# Edits to an antibody Fv modelled against a Flavobacteriales acyl-CoA thioesterase

Target, an acyl-CoA thioesterase from Flavobacteriales: MNYTSDKIKVRYNETDQMGIVHHSNYLKFFELARIEWLEKLNMPYEEIESNNIILPVVKCELKFIKPLIFGDIFFIKVFCSKKPTSTIEFTYEIFNDKNEITTEGKTSLAFVDSLTRKPLRCPNMIGKLFE

Starting antibody Fv: VH: QVQLTESGPGLVAPSQSLSITCTVSGFSLTSADVHWVRQPPGKGLEWLVVIWGTGKAYYNSALKSRLSISKDNSKSQVFLKMNSLQTDDTAMYYCARLNQGNYWGQGTTLTVSS VL: DIELTQSPATLSVTPGDSVSLSCRASQSIRRYVHWYQQKSHESPRLLIKYANELESGIPSRFSGSGSGTDFTLSINSVETEDFGMYFCQQDLTYPFTFGGGTKLEIK

Computed backbone of the complex, before any changes:
């Protein structure tokens, strides 16, 4: 089960003085892509948060294969291949407009009650999406 | 249970336009992508178009000028419109959900003939 | 657009034979290739996803391999129910595309 983002253009403020995307911006690209996917699954972050559930990132991994530079066009593949438990794990692959892989990524997010700040098991409303 | 069912006119004359309908059940059109794929008699599969839950669409490059896709979320229906029909548009037309599982309708035959 | 070329066009075999079907992409698609079976008068049936992942309910005599541009569907000890058409399909990027198919027929 996977998601393909729309084409995205690298903006000036996402790059360093050499025009190369700063590594920290890849986590923002991943976040936008997973939020878009949840919206397509009819589970927007607004609905998750209205049920007092927040999803902090507890682990991330990145592998840089080929740089993205200012003005590049790219798209993101997002996967959730494991059934969520106390965490949900997303994997990411970024491709340029020549369909060359540039970046691999992984984020693990915990389910947390926003009022009590206690950890949760994956809520049924989310777990059903990735069965 | 997830189900997709195609319906269309069956027989159409060349140069006309038509609409083929995919009716879905067991899922919401707001949360899933629906694809159209056709198969001419005795030939392979040709991907035509997808419509996202958001309404965004992506088209087969060769057919883009003649195809449009739309949907009615409340009626659980996806509509494929094809203009300027020719005899080589004769095919079985499938709607499918290719992600979030893999589900195909049984198809509907379109014959384009005088 | 990414073109998928399947070979051979037809394979004639006896039940019990083992076979391999080829799919070649015009550019790298990494693991974004899926294999379908289609029997006469039926809708396509997914067999293998992401090059090598067996779909639930598909017999283990089916397997997939390859990455990048060259992919193989293997059937170990063909059974009579396996005769039909086989298609590869890519979903790396739009437009999605199918290969031309391989017909597996009884010798």
């Amino acid at each position: 089960m996977n998601y393909t983002s729309d084409k995205i253009k690298v903006r000036y403020n996402e790059t360093d003085q050499m025009g190369i995307v700063h590594h920290s911006n890849y986590l923002k690209f991943f976040e936008l892509a997973r939020i878009e996917w949840l919206e397509k699954l009819n589970m927007p972050y607004e609905e998750i948060e209205s049920n007092n559930i927040i999803l902090p990132v507890v682990k991330c991994e990145l592998k840089f294969i080929k740089p993205l530079i200012f003005g590049d066009i790219f798209f993101i593949k997002v996967f959730c291949s494991k059934k969520p438990t106390s965490t949900i794990e997303f994997t990411y692959e970024i491709f340029n407009d020549k369909n060359e892989i540039t970046t691999e990524g992984k984020t693990s997010l915990a389910f947390v009650d926003s009022l009590t700040r206690k950890p949760l098991r994956c809520p049924n409303m989310i777990g059903k999406l990735f069965e | 249970q997830v189900q997709l069912t195609e319906s269309g006119p069956g027989l159409v004359a060349p140069s006309q336009s038509l609409s083929i309908t995919c009716t879905v059940s067991g899922f919401s059109l707001t949360s899933a992508d629906v694809h159209w794929v056709r198969q001419p008699p005795g030939k392979g599969l040709e991907w035509l178009v997808v419509i996202w839950g958001t309404g965004k669409a992506y088209y087969n490059s060769a057919l883009k000028s003649r195809l449009s896709i739309s949907k009615d979320n409340s009626k659980s229906q996806v509509f494929l419109k094809m203009n300027s029909l020719q005899t080589d548009d004769t095919a079985m037309y499938y709607c499918a959900r290719l992600n979030q599982g893999n589900y195909w309708g049984q198809g509907t035959t379109l014959t384009v003939s005088s | 657009d990414i073109e998928l070329t399947q070979s051979p066009a037809t394979l004639s075999v006896t039940p019990g034979d083992s076979v391999s079907l080829s799919c070649r992409a015009s550019q790298s698609i990494r693991r974004y290739v899926h294999w379908y079976q289609q029997k006469s008068h039926e809708s396509p049936r997914l067999l293998i996803k992401y090059a090598n992942e067996l779909e639930s309910g598909i017999p283990s005599r089916f397997s997939g391999s390859g990455s990048g541009t060259d992919f193989t569907l293997s059937i170990n000890s063909v059974e009579t129910e396996d005769f039909g058409m086989y298609f590869c399909q890519q979903d790396l990027t739009y437009p999605f595309t199918f290969g031309g198919g391989t017909k597996l027929e009884i010798k």

The site comprised the target's N-terminal residues Met1 to Lys7, a helical region around Lys40, and a strand surface bearing Phe75, Lys77, Phe79, Glu93, Phe95 and Glu104. The heavy chain faced the N-terminus and helix, and the light chain lay mainly over the strands. Numbering is sequential along each chain and follows no antibody scheme. All structures and binding effects were computed, so experiments might show something different. Each mutant was compared with the parent sequence, meaning the best design up to that point.

(1) With lysine in place of heavy-chain Ser31 and tryptophan in place of heavy-chain Tyr58, predicted binding went down. Ser31 had rested against target Leu41, which the lysine hardly reached. Tyr58 had hydrogen-bonded to target Asp6, whereas tryptophan, lacking a hydroxyl, only lay against it. Either loss could have been responsible.

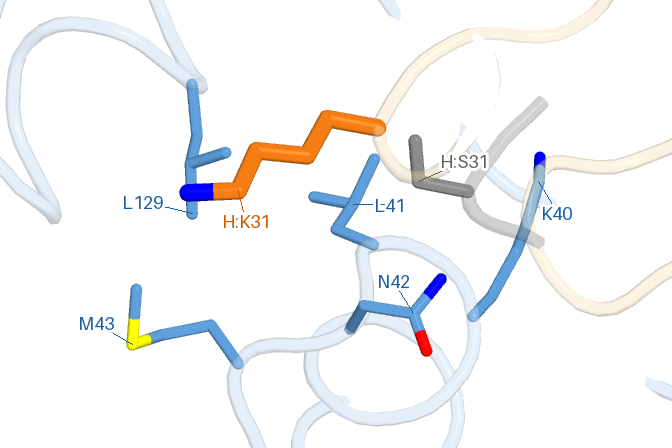
Lysine in place of heavy-chain Ser31 near target Lys40, Leu41 and Asn42, with the old side chain gray, the new one orange and target residues blue. Dashes in these pictures mark polar contacts in a single prediction; a bond that most other predictions lack is treated as absent in the text.

(2) Isoleucine in place of heavy-chain Thr54, glutamine in place of light-chain Arg30 and serine in place of light-chain Asp91 were expected to compromise binding severely. No reliable complex was obtained. Thr54 had been peripheral, and Asp91 had bonded to target Lys77 through its backbone. Arg30 had formed salt bridges with target Glu93 and Glu104 while lying against Phe95 and Ile101, making its lost charge a plausible but unproven cause.

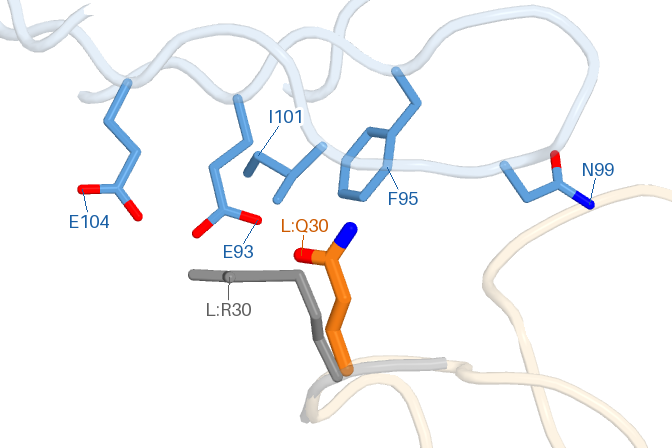
Glutamine in place of light-chain Arg30, overlaid on the parent pose near target Glu93, Phe95 and Glu104.

(3) Aspartate in place of heavy-chain Asn99 was predicted to be detrimental to binding. The asparagine in CDR-H3 had hydrogen-bonded to the backbone of target Asn2, but aspartate made only marginal contact. A carboxylate cannot donate a hydrogen bond as an amide can, which may explain the loss.

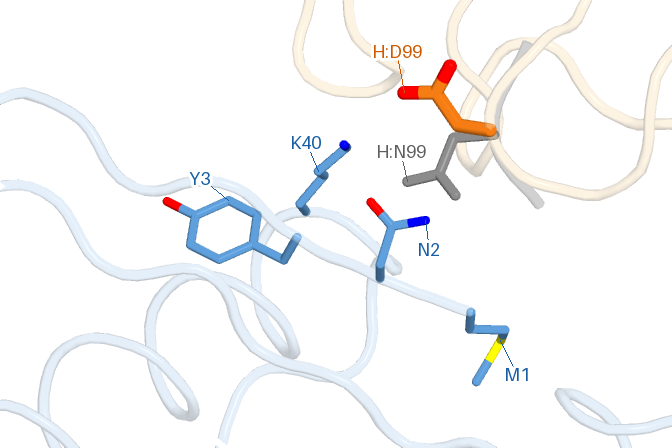
Aspartate in place of heavy-chain Asn99, near target Met1, Asn2 and Tyr3.

(4) The mutant with arginine in place of heavy-chain Lys56 performed worse than the parent sequence in predicted binding. Both side chains formed a salt bridge with target Asp6, so the local contact did not explain the result. Elsewhere, heavy-chain Asn99 lost its bond to the target Asn2 backbone, suggesting a small shift in fit.

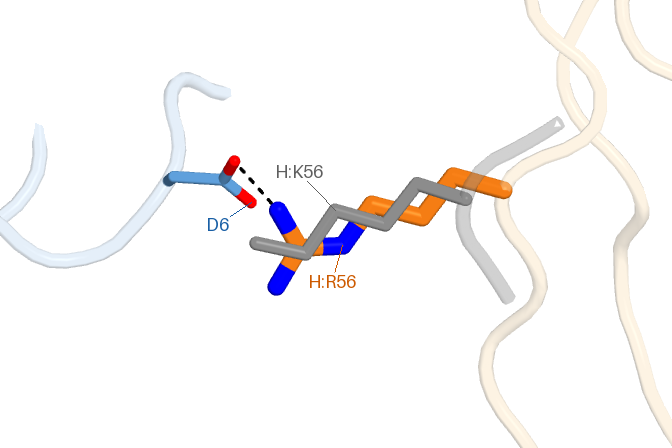
Arginine in place of heavy-chain Lys56, beside target Asp6.

(5) Three light-chain edits, lysine in place of Arg31, tyrosine in place of Asp91 and phenylalanine in place of Leu92, made the modelled hold on the target much looser. The mutant could not be placed with confidence. Arg31 had paired with target Glu93 and covered Phe79, while Leu92 had nestled against target Phe75, Phe95 and Asn99. The backbones of light-chain residues 91 and 92 had both bonded to target Lys77, and the new rings may have crowded this arrangement.

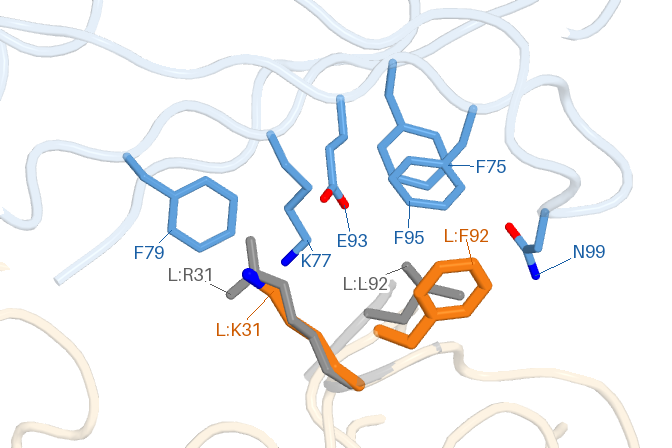
Phenylalanine in place of light-chain Leu92 and lysine in place of light-chain Arg31, overlaid on the parent pose near target Phe75, Lys77, Glu93 and Phe95.

(6) With asparagine in place of light-chain Tyr32 and histidine in place of light-chain Thr93, predicted binding fell sharply. No dependable pose emerged. Tyr32 had lain against target Lys77, Phe79, Glu93 and Phe95 and hydrogen-bonded to Glu93, a span that a short amide probably could not cover. The edit at Thr93, which had contacted target Phe75, may also have contributed.

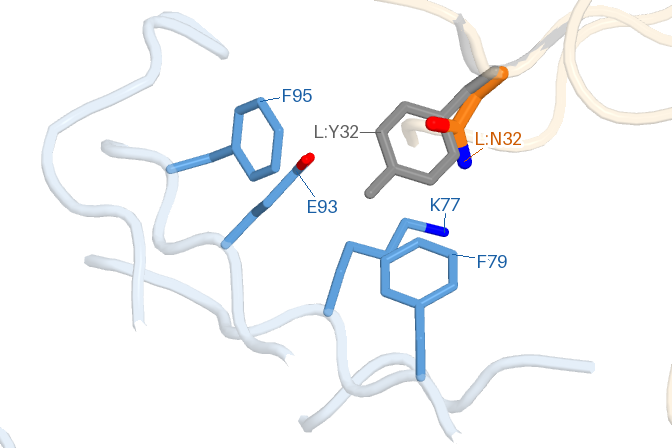
Asparagine in place of light-chain Tyr32, overlaid on the parent pose near target Lys77, Phe79, Glu93 and Phe95.

(7) Aspartate in place of heavy-chain Asn99, combined with tyrosine in place of heavy-chain Gln100, was expected to impair binding greatly. The parent residues had contacted target Asn2 and Met1, respectively, but the mutant's position was uncertain. The drop exceeded that for aspartate alone, so tyrosine appeared to add to the damage in this combination.

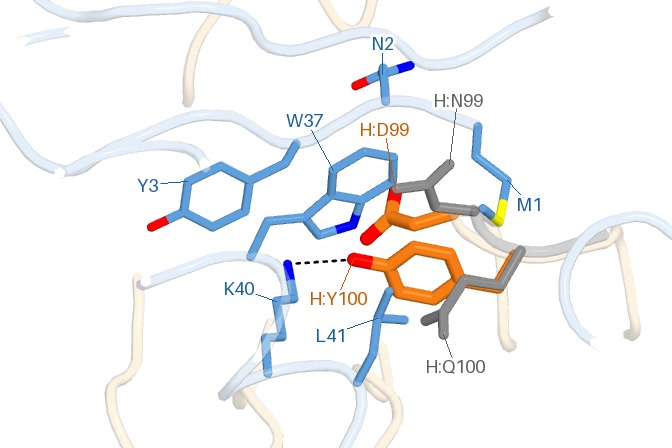
Tyrosine in place of heavy-chain Gln100 and aspartate in place of heavy-chain Asn99, near target Met1, Asn2 and Trp37.

(8) Glutamine in place of Tyr32, methionine in place of Tyr50 and aspartate in place of Leu92, all light-chain edits, were predicted to be highly detrimental. No credible complex formed. The edits removed the ring over the target strands, Tyr50's hydrogen bond to target Asn2, and the leucine beside target Phe75 and Phe95. A charge would be expected to suit those phenylalanines poorly, although no edit was isolated.

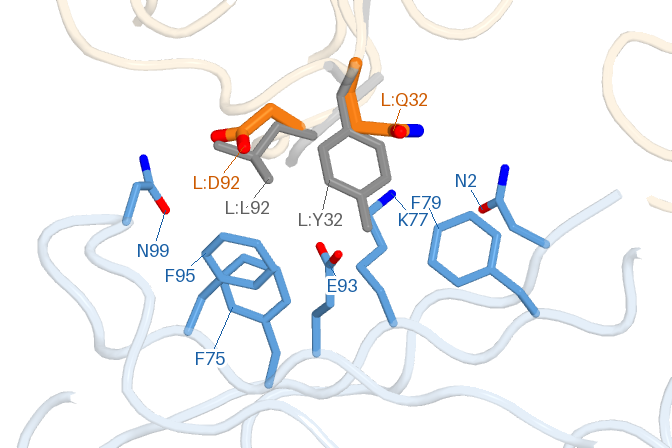
Glutamine in place of light-chain Tyr32 and aspartate in place of light-chain Leu92, overlaid on the parent pose near target Phe75, Lys77, Phe79 and Phe95.

(9) The mutant with serine in place of heavy-chain Asp33 fell behind the parent sequence in predicted binding. The salt bridge to target Lys40 disappeared, and the antibody adopted a different pose in which the serine only grazed target Lys7. The charge pair therefore seemed to help orient the heavy chain.

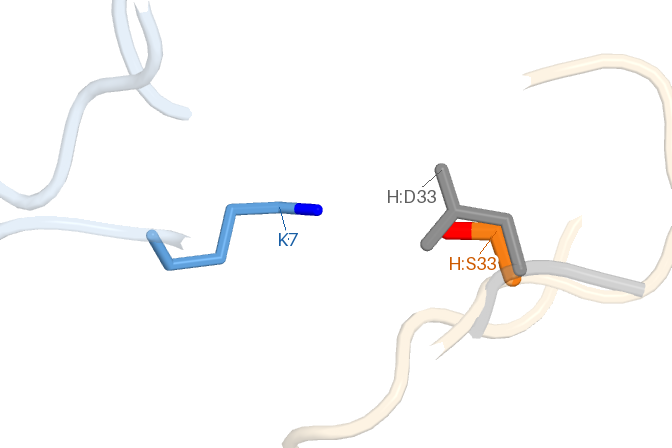
Serine in place of heavy-chain Asp33 near target Lys7, with the parent overlaid on the new pose.

(10) Proline in place of heavy-chain Ser31 and arginine in place of heavy-chain Trp52 tightened the modelled hold on the target. Proline contacted target Lys40 where serine had contacted Leu41. Trp52 had only leaned on Lys40, whereas arginine formed a salt bridge with target Asp6 and a hydrogen bond to the Thr4 backbone. These bonds may have outweighed its proximity to the positive Lys40 and the loss of the heavy-chain Lys56 salt bridge and Asn99 hydrogen bond. Both edits were carried forward.

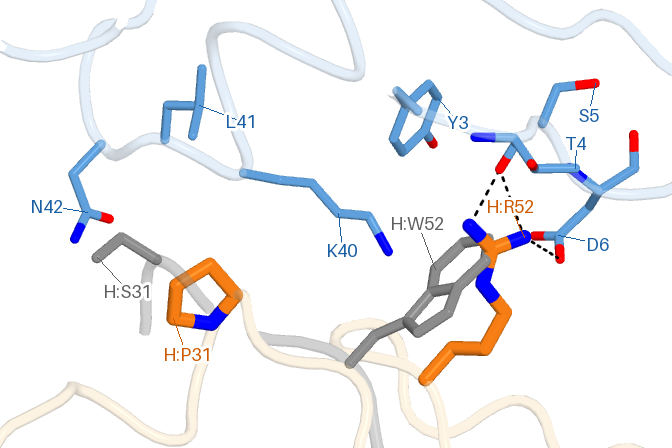
Arginine in place of heavy-chain Trp52 and proline in place of heavy-chain Ser31, near target Thr4, Asp6 and Lys40.

(11) With tyrosine in place of heavy-chain Gly53, predicted binding went up. Glycine had scarcely reached target Lys40, while tyrosine settled against Lys40 and Tyr3 and hydrogen-bonded to Tyr3. The heavy-chain Pro31 backbone also gained a bond to Lys40. The ring apparently filled vacant space beside CDR-H2, and the edit joined the parent sequence.

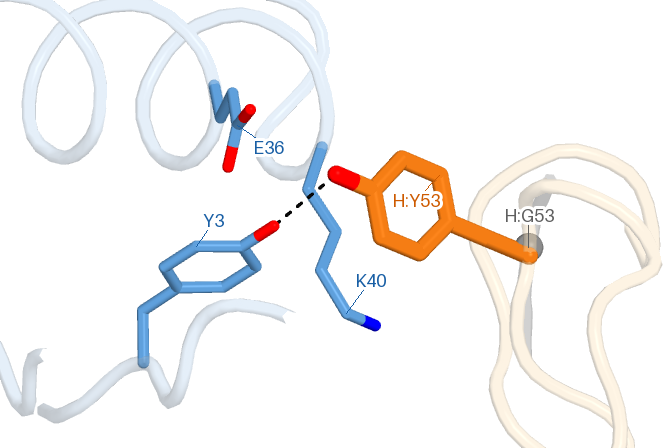
Tyrosine in place of heavy-chain Gly53, near target Tyr3, Glu36 and Lys40.

(12) Histidine in place of heavy-chain Tyr53 and lysine in place of light-chain Tyr32 were expected to compromise binding heavily. No trustworthy pose was found. Histidine offered a smaller ring to target Tyr3 and Lys40, and lysine would have brought positive charge near target Lys77 while uncovering Phe79 and Phe95. Their effects could not be separated.

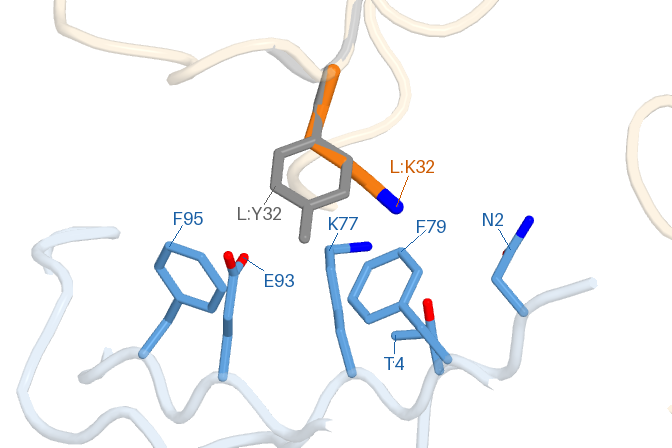
Lysine in place of light-chain Tyr32, overlaid on the parent pose near target Lys77, Phe79 and Glu93.

(13) Glycine in place of light-chain Leu92 was predicted to be strongly detrimental. Contacts with target Phe95 and Asn99 vanished, as did the backbone bond to Lys77, and light-chain Gln27 lost its bond to target Asn99. New heavy-chain contacts with target Asp6 did not compensate. The leucine probably both covered nonpolar surface and steadied the CDR-L3 backbone.

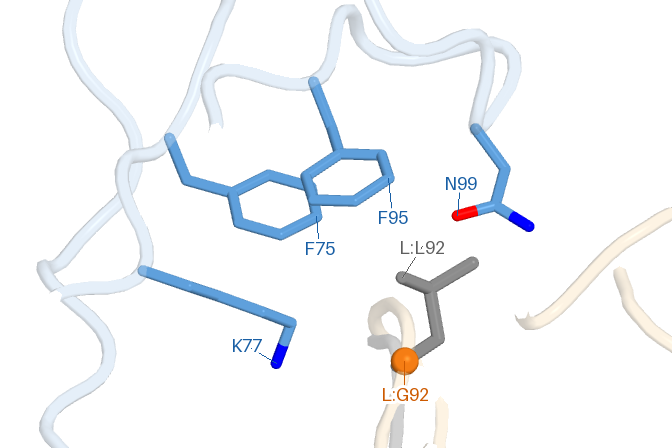
Glycine in place of light-chain Leu92, near target Phe75, Lys77, Phe95 and Asn99.

(14) The mutant with three heavy-chain edits, serine in place of Pro31, asparagine in place of Thr54 and tyrosine in place of Gln100, outperformed the parent sequence in predicted binding. The restored serine hydrogen-bonded to target Asn42 and the Lys40 backbone. Asn54 bonded to target Asp6 and Tyr100 rested on Met1, where their predecessors had made only glancing contact. Heavy-chain Lys56 also regained its salt bridge, although light-chain Gln27 lost its bond to target Asn99. All three edits were kept, with none individually credited. The contrast with mutant 7 suggested that the effect of Tyr100 depended on the surrounding sequence.

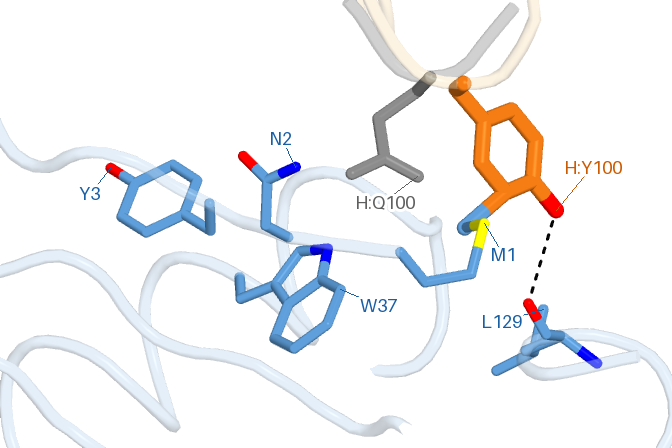
Tyrosine in place of heavy-chain Gln100, near target Met1, Asn2 and Trp37.

(15) Histidine in place of heavy-chain Lys56 left the modelled hold neither tighter nor looser. A hydrogen bond to target Asp6 replaced the salt bridge, and heavy-chain Tyr100 gained contact with target Trp37. With heavy-chain Arg52 already paired to Asp6, a further charge may have been dispensable. Lysine was retained.

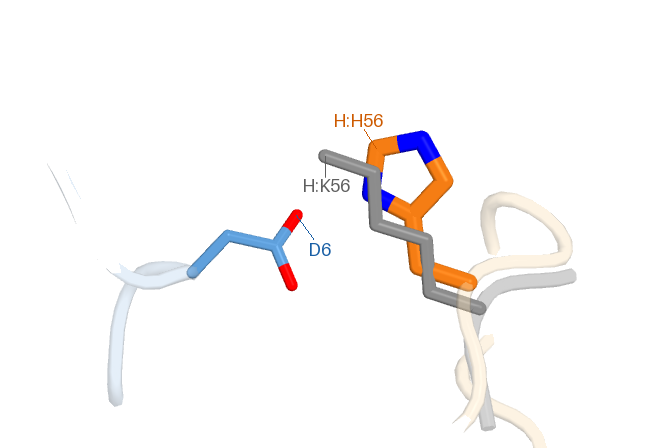
Histidine in place of heavy-chain Lys56, beside target Asp6.

(16) With phenylalanine in place of heavy-chain Tyr53 and proline in place of light-chain Tyr32, predicted binding dropped steeply. The complex could not be modelled reliably. Phenylalanine kept the ring but lacked the hydroxyl available to target Tyr3. Proline removed both ring and hydroxyl from beside target Lys77, Phe79 and Glu93 and may have distorted CDR-L1, making it the likelier, though untested, cause.

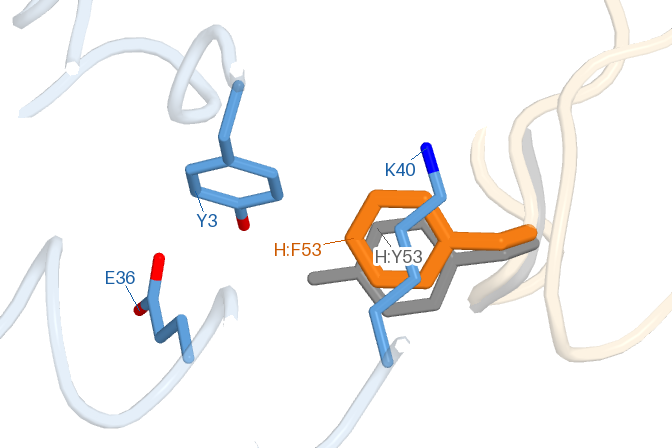
Phenylalanine in place of heavy-chain Tyr53, overlaid on the parent pose near target Tyr3, Glu36 and Lys40.

Mutant 14 was the best design overall, with a confidently modelled interface and far better predicted binding than the start. It differed from the start only at heavy-chain Arg52, Tyr53, Asn54 and Tyr100.

Final sequence: VH: QVQLTESGPGLVAPSQSLSITCTVSGFSLTSADVHWVRQPPGKGLEWLVVIRYNGKAYYNSALKSRLSISKDNSKSQVFLKMNSLQTDDTAMYYCARLNYGNYWGQGTTLTVSS VL: DIELTQSPATLSVTPGDSVSLSCRASQSIRRYVHWYQQKSHESPRLLIKYANELESGIPSRFSGSGSGTDFTLSINSVETEDFGMYFCQQDLTYPFTFGGGTKLEIK

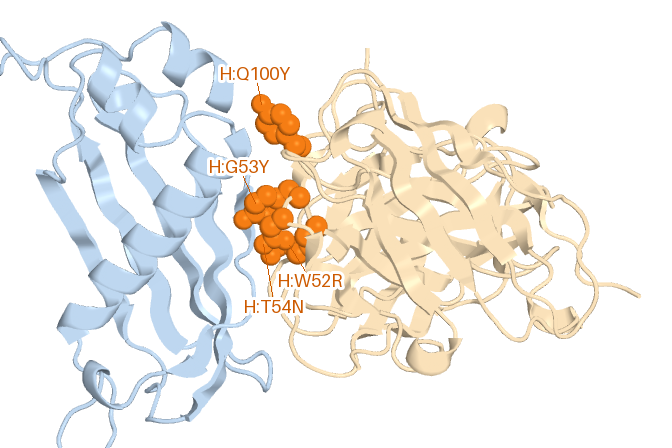
The final complex, with the target pale blue, the antibody pale orange and side chains that differ from the start as orange spheres.

On the target's strands, the predictions favored the original light chain: arginines at 30 and 31 for Glu93 and Glu104, tyrosine at 32 across Lys77 and Phe79, and leucine at 92 beside Phe95. Every mutant with a light-chain edit was predicted to bind far worse, although only Leu92 was tested alone.

In the heavy chain, they favored aspartate at 33 for target Lys40, tyrosine at 53 against Tyr3 and Lys40, and a neutral amide at 99 for the Asn2 backbone. Target Asp6 was best served by a cluster of hydrogen-bond donors: arginine at 52, asparagine at 54, lysine or histidine at 56 and tyrosine at 58. Serine at 31 and tyrosine at 100 suited that combination. The edits to avoid, by these predictions, were serine at heavy-chain 33, arginine at heavy-chain 56, aspartate at heavy-chain 99 and glycine at light-chain 92, and probably any replacement of light-chain Tyr32.